# Reading a Lysine-Rich Surface: An Antibody Against a Ribonuclease P Protein

The target is the ribonuclease P protein component from Candidatus Hepatoplasma crinochetorum, a bacterial protein whose family helps an RNA enzyme trim precursor tRNAs.

Target sequence: MKKIYSLKNKQLFQKVLSEGKKWYSEYFSIFYLPNDETKIGISIPKKHGDAVFRNKQKRQIKNIIGNFQNLNLIKKNFIIIVKKPFYDLSFEKKEQIIINLLNKFI

The binder is an antibody Fv, a heavy and a light variable domain. Residues are numbered sequentially along each chain.

Starting design: VH: EVQLVESGGGLVQPGGSLRLSCAASGFDIDDYAMHWVRQAPGKGLEWVASIYVDVDLTSYADSVKGRFTISADTSKNTAYLQMNSLRAEDTAVYYCARVIVSDDPEGSRGVFAYWGQGTLVTVSS VL: DIQMTQSPSSLSASVGDRVTITCRASQSIGNGLAWYQQKPGKAPKLLIYSASTLQSGVPSRFSGSRSGTDFTLTISSLQPEDFATYYCQQADKYPLTFGQGTKVEIK

Structure prediction before any mutation:
């Protein structure tokens, strides 16, 4: 995922969580606010595993998002919080789920 | 099978305290936002509080801010509502609820498909 | 805060009647509306979410529709088990808010 699409600001992250619209899906909890640009934050809760596990899962998700066409059309500050059932899926299934997720916001 | 079981209701004097529990089974509580919704006798439904443990997100209705605290113990798969400085208007059946999951971003934000049976809190002299 | 104005507050109808309950949001909520049924002494039961999507296991005689900020629950042919109080709820913005309820009594 290109760094221009990363949500990096902690204050903005907290604003999106507290003030954003919320969507609860099978594999993710999604928080978002409108924005002129696309910014995406990925949260792997600390309880789900150690730092090695969490960083591996986060990199996998970033790689899938990085291959997504038209990411710039989302135009939201967008936070993806990963649920435990996601981790046991095959890579192909994870890819399909994330692509379907992103397509709902174009 | 998703189940929610509330407990801890009872009779308490004004100014008193009470702690409600919501024991969950069939899902991991830390993967979902958990909510408390109350209903005064003969009245409608009022959202009270929510918690999403994994991001330390809590929110409260204005009527309970500063008096109620929502929390969770993920090792027991249980959410709690600590109620302090109780008032007569806090008298209600308190329900624990979990949101629906949905493919529609607009429709799933705070819709409750799963409810406990409720626990009655009576605040009376 | 988003106020939900529900009407009527009560109604009486016969088995087989078409029943319509309305709910109006004080501001736009998109499709972020749910309908619940509650019987005495029981927790609410979800009927409809996303304004018009029927929850699994709910009879097809229940339907929901939206026109702008006006929402309608319709029971196409009222059955004896449909005696209950019905609530709308907006699910778009915190604080989450409910209509005051509509009590349906069967004649």
């Amino acid at each position: 995922m290109k760094k221009i699409y990363s949500l990096k600001n902690k204050q903005l992250f907290q604003k999106v969580l507290s003030e954003g619209k919320k969507w609860y899906s099978e594999y993710f909890s999604i928080f978002y606010l409108p924005n002129d640009e696309t910014k995406i934050g990925i949260s792997i809760p600390k309880k789900h595993g150690d730092a090695v596990f969490r960083n591996k899962q986060k990199r996998q998700i970033k790689n899938i998002i990085g291959n997504f066409q038209n990411l710039n059309l989302i135009k939201k500050n967008f936070i993806i919080i990963v649920k435990k059932p996601f981790y046991d899926l095959s890579f192909e299934k994870k890819e399909q789920i994330i692509i379907n997720l992103l397509n709902k916001f174009i | 099978e998703v189940q929610l079981v509330e407990s801890g209701g009872g009779l308490v004097q004004p100014g008193g305290s009470l702690r409600l529990s919501c024991a969950a089974s069939g899902f991991d509580i830390d993967d979902y936002a958990m909510h408390w919704v109350r209903q005064a006798p003969g009245k409608g439904l009022e959202w009270v509080a929510s918690i999403y443990v994994d991001v330390d997100l809590t929110s409260y209705a204005d009527s309970v801010k500063g008096r109620f605290t929502i929390s969770a113990d993920t090792s027991k798969n249980t959410a709690y509502l600590q109620m302090n400085s109780l008032r007569a208007e806090d008298t209600a059946v308190y329900y624990c609820a979990r949101v629906i999951v949905s493919d529609d971003p607009e429709g799933s934000r705070g819709v409750f498909a799963y409810w406990g049976q409720g626990t009655l809190v009576t605040v009376s002299s | 805060d988003i106020q939900m104005t529900q009407s009527p507050s009560s109604l009486s109808a016969s088995v087989g009647d078409r029943v319509t309950i309305t709910c109006r949001a004080s501001q736009s909520i998109g499709n972020g509306l749910a309908w619940y049924q509650q019987k005495p002494g029981k927790a609410p039961k979800l009927l409809i979410y996303s304004a018009s999507t029927l929850q699994s296991g709910v009879p097809s005689r229940f339907s929901g529709s939206r026109s702008g900020t006006d929402f309608t629950l319709t029971i196409s042919s009222l059955q004896p088990e449909d005696f209950a109080t019905y609530y709308c709820q907006q699910a778009d913005k915190y604080p989450l808010t409910f209509g005051q309820g509509t009590k349906v009594e069967i004649k």

## The site: lysines around an aromatic patch

The site mixes two kinds of surface. Target residues L17, W23, Y24, F31, Y32, I81 and F105 offer greasy or aromatic contacts, while K21, K22, K47, K83, K84 and K104 surround them with positive charge. In the starting design, the heavy chain covers most of this area and the light chain reaches K21 and K22.

Everything here, structures and outcomes alike, comes from computational prediction judged at the binding interface, not from measurement. Whether any of these designs binds in reality is unknown.

## Heavy CDR3 at the W23 patch

The first design carries the replacement P105V in heavy CDR3. P105 packs against target W23, K104 and F105. With valine there, binding to the target drops sharply, per the model, and the starting design remains the best so far. V105 has no reliably placed contacts, so the model offers little detail; valine may simply not fill proline's role in this loop.

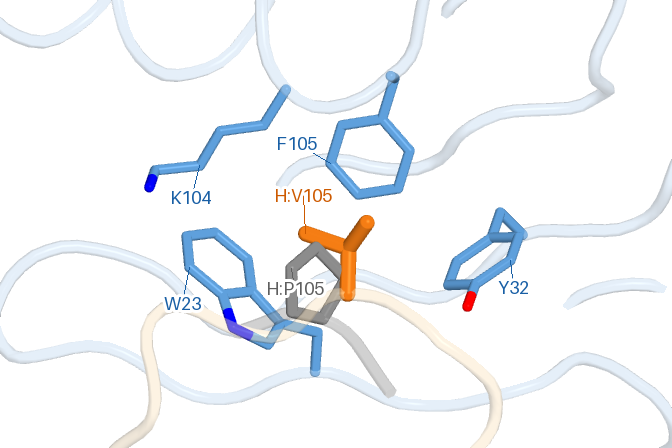
Heavy P105V beside target W23, Y32, K104 and F105, with the old side chain in gray, the new one in orange and the target's residues in blue. Only one of the repeated predictions is pictured each time, with dashes for its possible hydrogen bonds; a bond that most other predictions lack is treated as absent in the text.

Next comes S108F, also in heavy CDR3. S108 only grazes target W23 and Y24. Set against the best design so far, the S108F variant is predicted to be inferior, and it is not kept. The loop's backbone gains hydrogen bonds to K22, W23 and Y32, but heavy Y52 loses I81 and heavy R109 loses its packing on K22. The large phenylalanine may disturb its neighbors more than the new bonds repay.

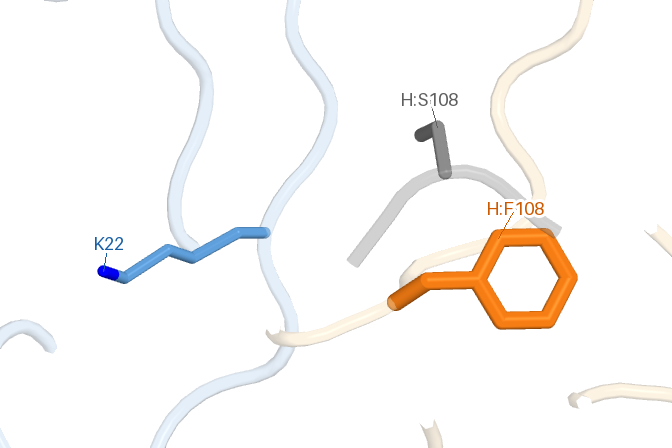
Heavy S108F near target K22, with the old binder laid onto the new pose.

## The charged rim: light D92 and heavy D28

In light CDR3, D92 forms a salt bridge with target K21. The replacement D92R reverses its charge. Evaluated for its effect on binding to the target, it gets an unfavorable call from the model, and the starting design stays in place. R92 now sits near K21 with the same charge, and heavy Y52 loses contacts with S29 and I81. Repulsion between the two positive side chains is a likely contributor.

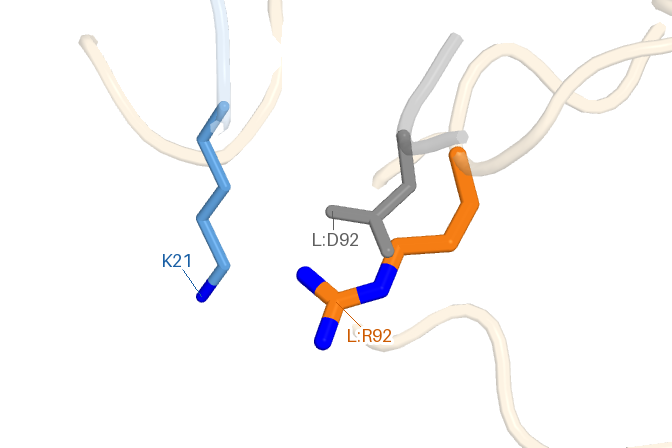
Light D92R facing target K21.

Heavy D28, in CDR1, forms a salt bridge with target K84. The D28A replacement removes that charge, and is predicted to be neutral with respect to affinity for the target. The best design so far is unchanged. A28 has no steady contact, and even the neighboring D30 loses its salt bridge with K84. This charge pairing therefore seems to add little in the model, perhaps because it lies at the edge of the interface.

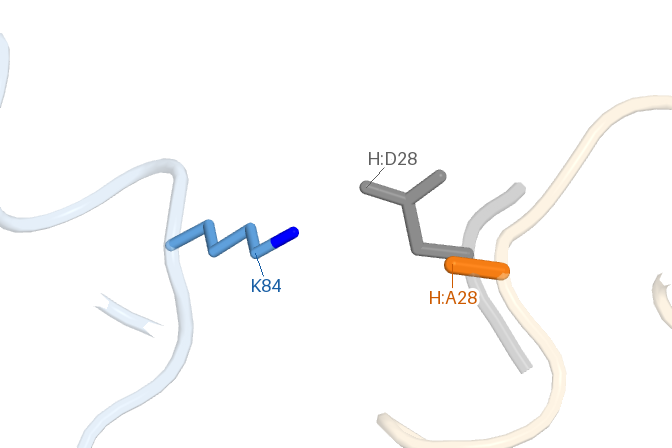
Heavy D28A near target K84.

## Heavy CDR3 beside K21 and K22

Heavy R109 packs on target K21 and K22, though its positive charge sits close to that of K21. The replacement is R109S. Against the best design so far, the R109S variant wins on predicted affinity and becomes the new best. S109 still packs on K22, while the like-charge approach to K21 is gone. Relief from that repulsion is a plausible reason.

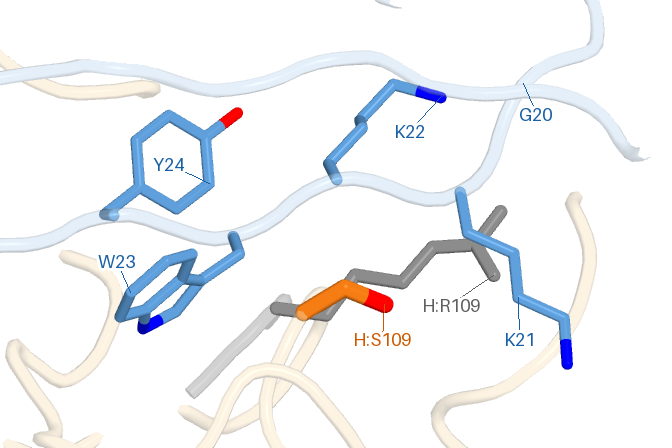
Heavy R109S among target G20, K21, K22, W23 and Y24.

The same position is then changed again, with S109T. S109 packs on target K22. With threonine, binding to the target rises, per the model, and this design is carried forward. T109 keeps the packing and adds hydrogen bonds to K22's backbone, from both its own backbone and its side chain. Heavy D30 loses its salt bridge with K84, but the added bonds probably outweigh that.

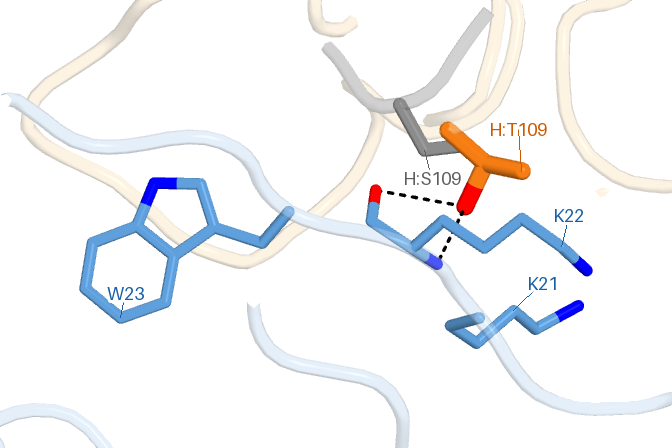
Heavy S109T beside target K21, K22 and W23.

## Light CDR1, then heavy CDR1 and CDR2

Light G32, in CDR1, makes no steady contact with the target. The replacement G32I puts a bulky, greasy side chain there. Compared with the best design so far, the G32I variant is expected to be the inferior binder, and it is dropped. I32 merely brushes K21, while heavy S102 loses a hydrogen bond to W23 and heavy T109 loses its backbone pairing with K22. The added bulk may be upsetting contacts made elsewhere.

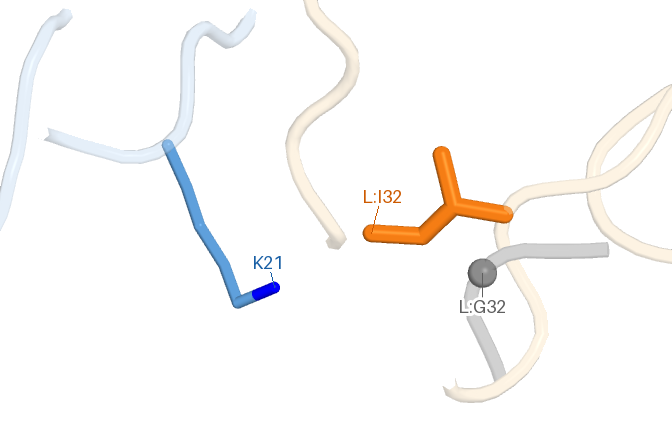
Light G32I near target K21.

Heavy A33, in CDR1, packs on target Y24. The A33E replacement offers a longer, negatively charged side chain. The model's call on its binding is neutral, so alanine stays. E33 keeps the Y24 contact and adds a salt bridge with K22, and light Y94 gains a hydrogen bond to K22. The contacts don't show what offsets these gains.

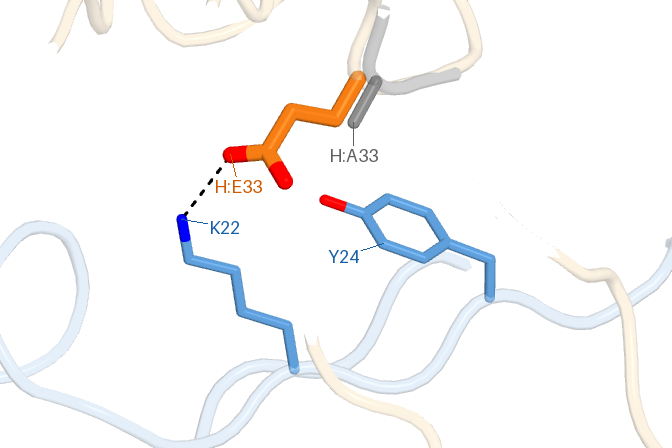
Heavy A33E between target K22 and Y24.

Heavy D54, in CDR2, hydrogen-bonds to target Y24 and S29 and packs on Y24. D54E keeps the charge but lengthens the side chain. The replacement is predicted to leave affinity for the target about where it was, and aspartate is retained. E54 gives up those contacts for packing on P45 and a salt bridge with K47, while heavy V55 loses I81. One set of polar contacts seems to be traded for another.

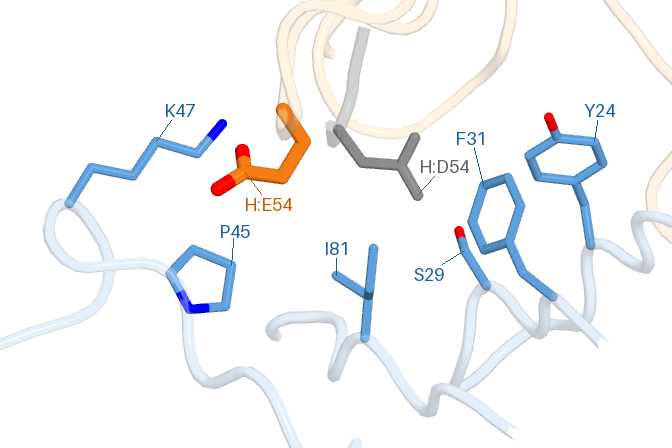
Heavy D54E among target Y24, S29, F31, P45, K47 and I81.

## Heavy CDR3 and CDR2 revisited

P105V now returns, this time in the improved background. Here P105 packs on target W23, Y32, K104 and F105, and its backbone hydrogen-bonds to Y32. Against the best design so far, the P105V variant loses heavily on predicted affinity, so proline stays. V105 packs on the same four residues but lacks the bond to Y32, and heavy S102 loses one to W23. With the packing intact, side-chain contact alone can't explain the drop; proline's stiffness may matter to the loop.

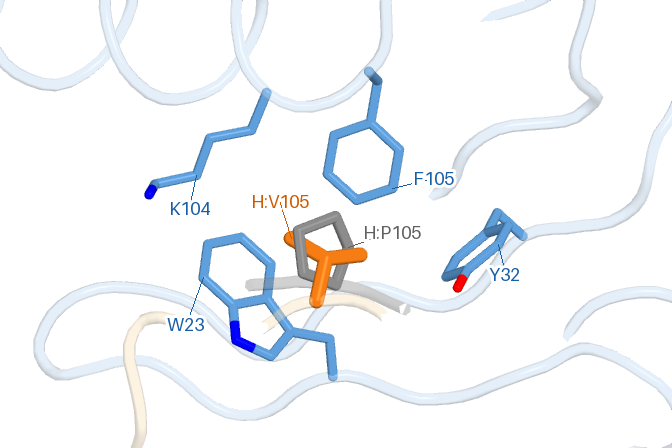
Heavy P105V in the later background, beside target W23, Y32, K104 and F105.

Heavy V55, in CDR2, packs on target L17, F31 and I81. The replacement V55W brings a much larger aromatic side chain. Binding to the target holds steady, per the model, and valine is kept. W55 still touches L17 and I81 but swaps F31 for F13, so the extra size appears to shift the greasy contacts without adding to them overall.

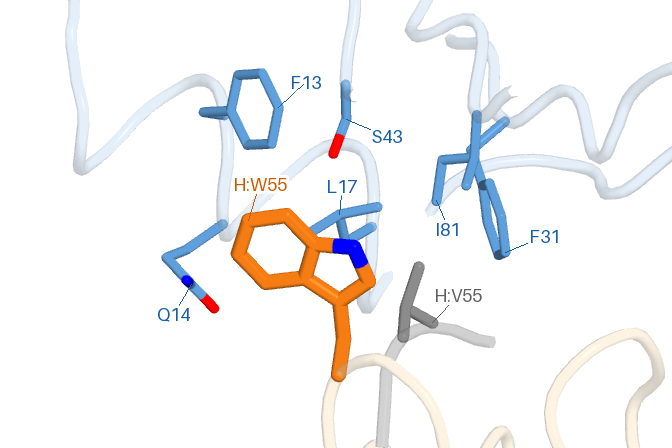
Heavy V55W near target F13, Q14, L17, F31, S43 and I81.

Heavy T109, with its packing and hydrogen bonds on target K22, is next replaced in T109I. Isoleucine is similarly branched but has no hydroxyl. Measured against the best design so far, the T109I variant is predicted to be far inferior, and threonine remains. I109 barely reaches K22 and Y24, and both hydrogen bonds to K22 are lost. Losing the polar group is a likely part of the cause.

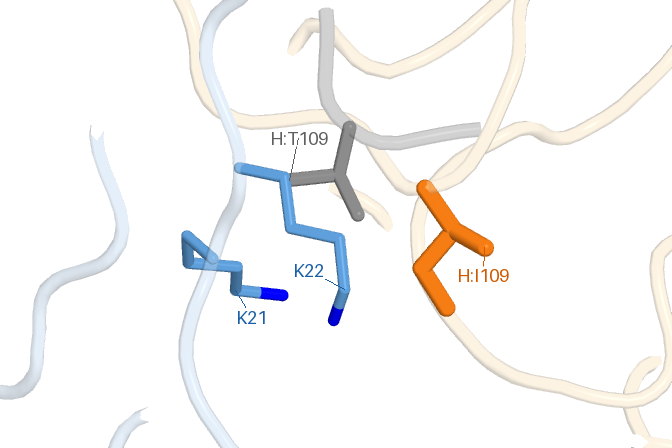
Heavy T109I beside target K21 and K22.

## Around Y24: heavy CDR1, CDR3 and CDR2

Heavy Y32, in CDR1, lightly touches target Y24 and K83. Y32N exchanges its aromatic ring for a small polar group. Evaluated for its effect on binding, the replacement draws an unfavorable prediction and is set aside. N32 makes the same light contacts, while heavy P105 loses its backbone bond to target Y32. The missing aromatic surface may explain some of the loss.

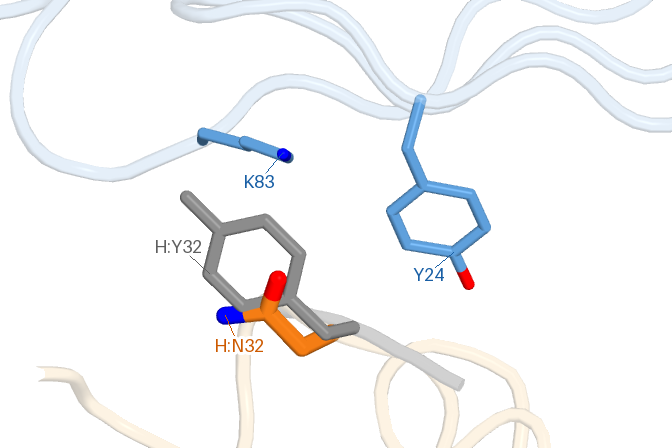
Heavy Y32N near target Y24 and K83.

Heavy S102, in CDR3, hydrogen-bonds to target W23 and pairs backbone to backbone with Y24. S102T adds one methyl group and keeps the hydroxyl. The replacement enhances predicted affinity for the target, and the design becomes the new best. T102 makes the same contacts as serine, and heavy P105 even loses its bond to target Y32, so the contacts leave the gain unexplained.

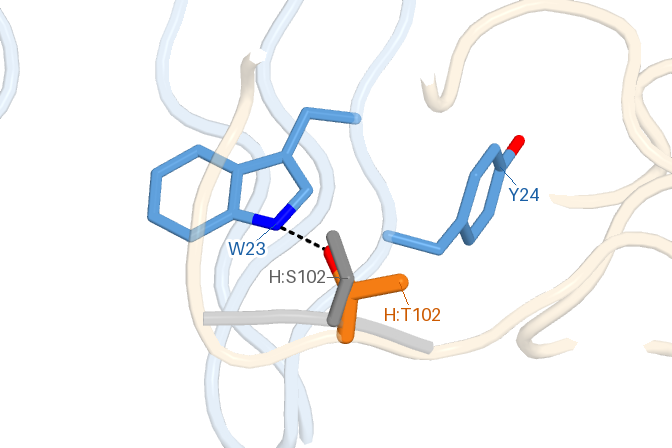
Heavy S102T beside target W23 and Y24.

Heavy Y52, in CDR2, packs on target K22, Y24 and F31. Y52W substitutes a larger aromatic. Against the best design so far, the Y52W variant ties on predicted affinity, and tyrosine stays. W52 packs on the same three residues, which suggests that either aromatic can serve here.

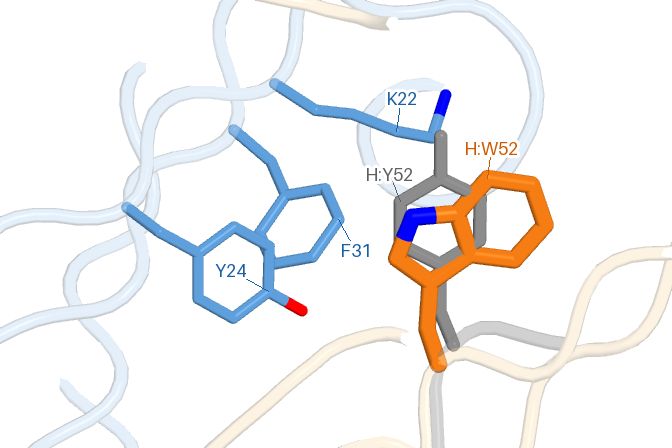
Heavy Y52W against target K22, Y24 and F31.

Heavy Y32 is then revisited with Y32F, which removes only the hydroxyl from a side chain that grazes target Y24 and K83. Binding to the target again holds steady, per the model, and tyrosine is kept. F32 makes the same light contacts. Since asparagine was predicted to be worse here, the ring probably matters more than the hydroxyl.

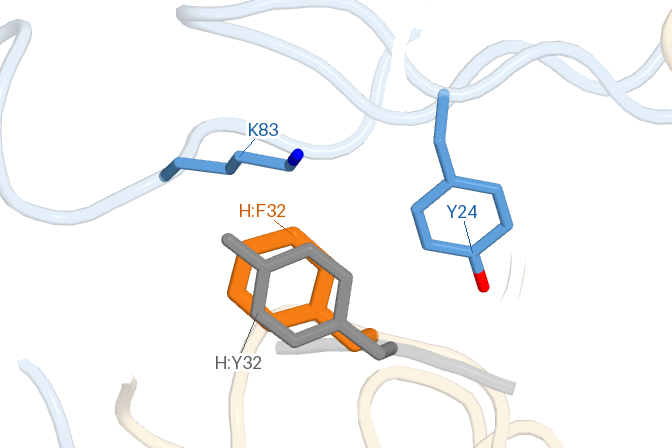
Heavy Y32F near target Y24 and K83.

## The whole complex

The best design overall is the one that carries S102T and, by way of serine, R109T, both in the heavy chain. It is predicted to bind far better than the starting design.

Final design: VH: EVQLVESGGGLVQPGGSLRLSCAASGFDIDDYAMHWVRQAPGKGLEWVASIYVDVDLTSYADSVKGRFTISADTSKNTAYLQMNSLRAEDTAVYYCARVIVTDDPEGSTGVFAYWGQGTLVTVSS VL: DIQMTQSPSSLSASVGDRVTITCRASQSIGNGLAWYQQKPGKAPKLLIYSASTLQSGVPSRFSGSRSGTDFTLTISSLQPEDFATYYCQQADKYPLTFGQGTKVEIK

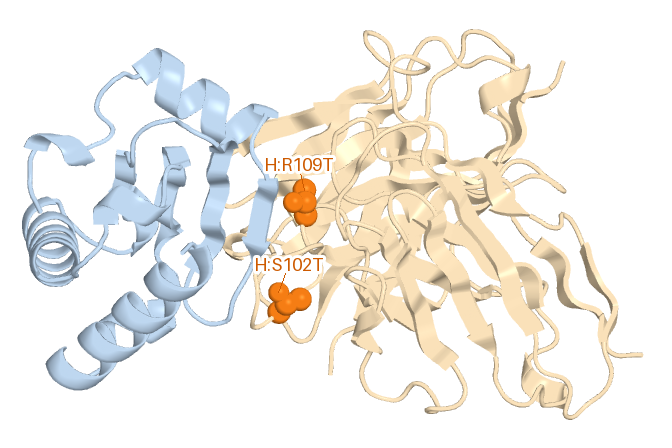
The whole final complex, with the target in pale blue, the binder in pale orange and the side chains that differ from the start as orange spheres.

## What this target wants from a binder

The predictions favor a heavy CDR3 that fits closely along target K22, W23 and Y24. At heavy 109, the best choice is small and polar: serine is predicted to beat arginine, threonine to beat serine, and isoleucine to fall far behind. At heavy 102, threonine is favored over serine, for reasons the contacts don't reveal. Heavy P105 looks like an anchor against W23, K104 and F105, since valine is predicted to be far worse in both backgrounds, though no other side chain was tried.

Around that core, aromatic and greasy side chains suit the exposed rings. Tyrosine and tryptophan appear interchangeable at heavy 52, as do tyrosine and phenylalanine at heavy 32, where asparagine is disfavored. Valine and tryptophan perform alike at heavy 55.

Negative charge suits the lysines, but not equally everywhere. Light D92, opposite K21, is worth keeping over arginine. Heavy D28 looks dispensable, at least in the starting background, and a new salt bridge from heavy E33 brings no predicted gain. Aspartate and glutamate are equivalent at heavy 54.

The predictions advise against positive charge beside K21, and against bulky, greasy side chains at heavy 108 and light 32. An added contact is no guarantee of a gain: several designs here form new bonds without any predicted benefit.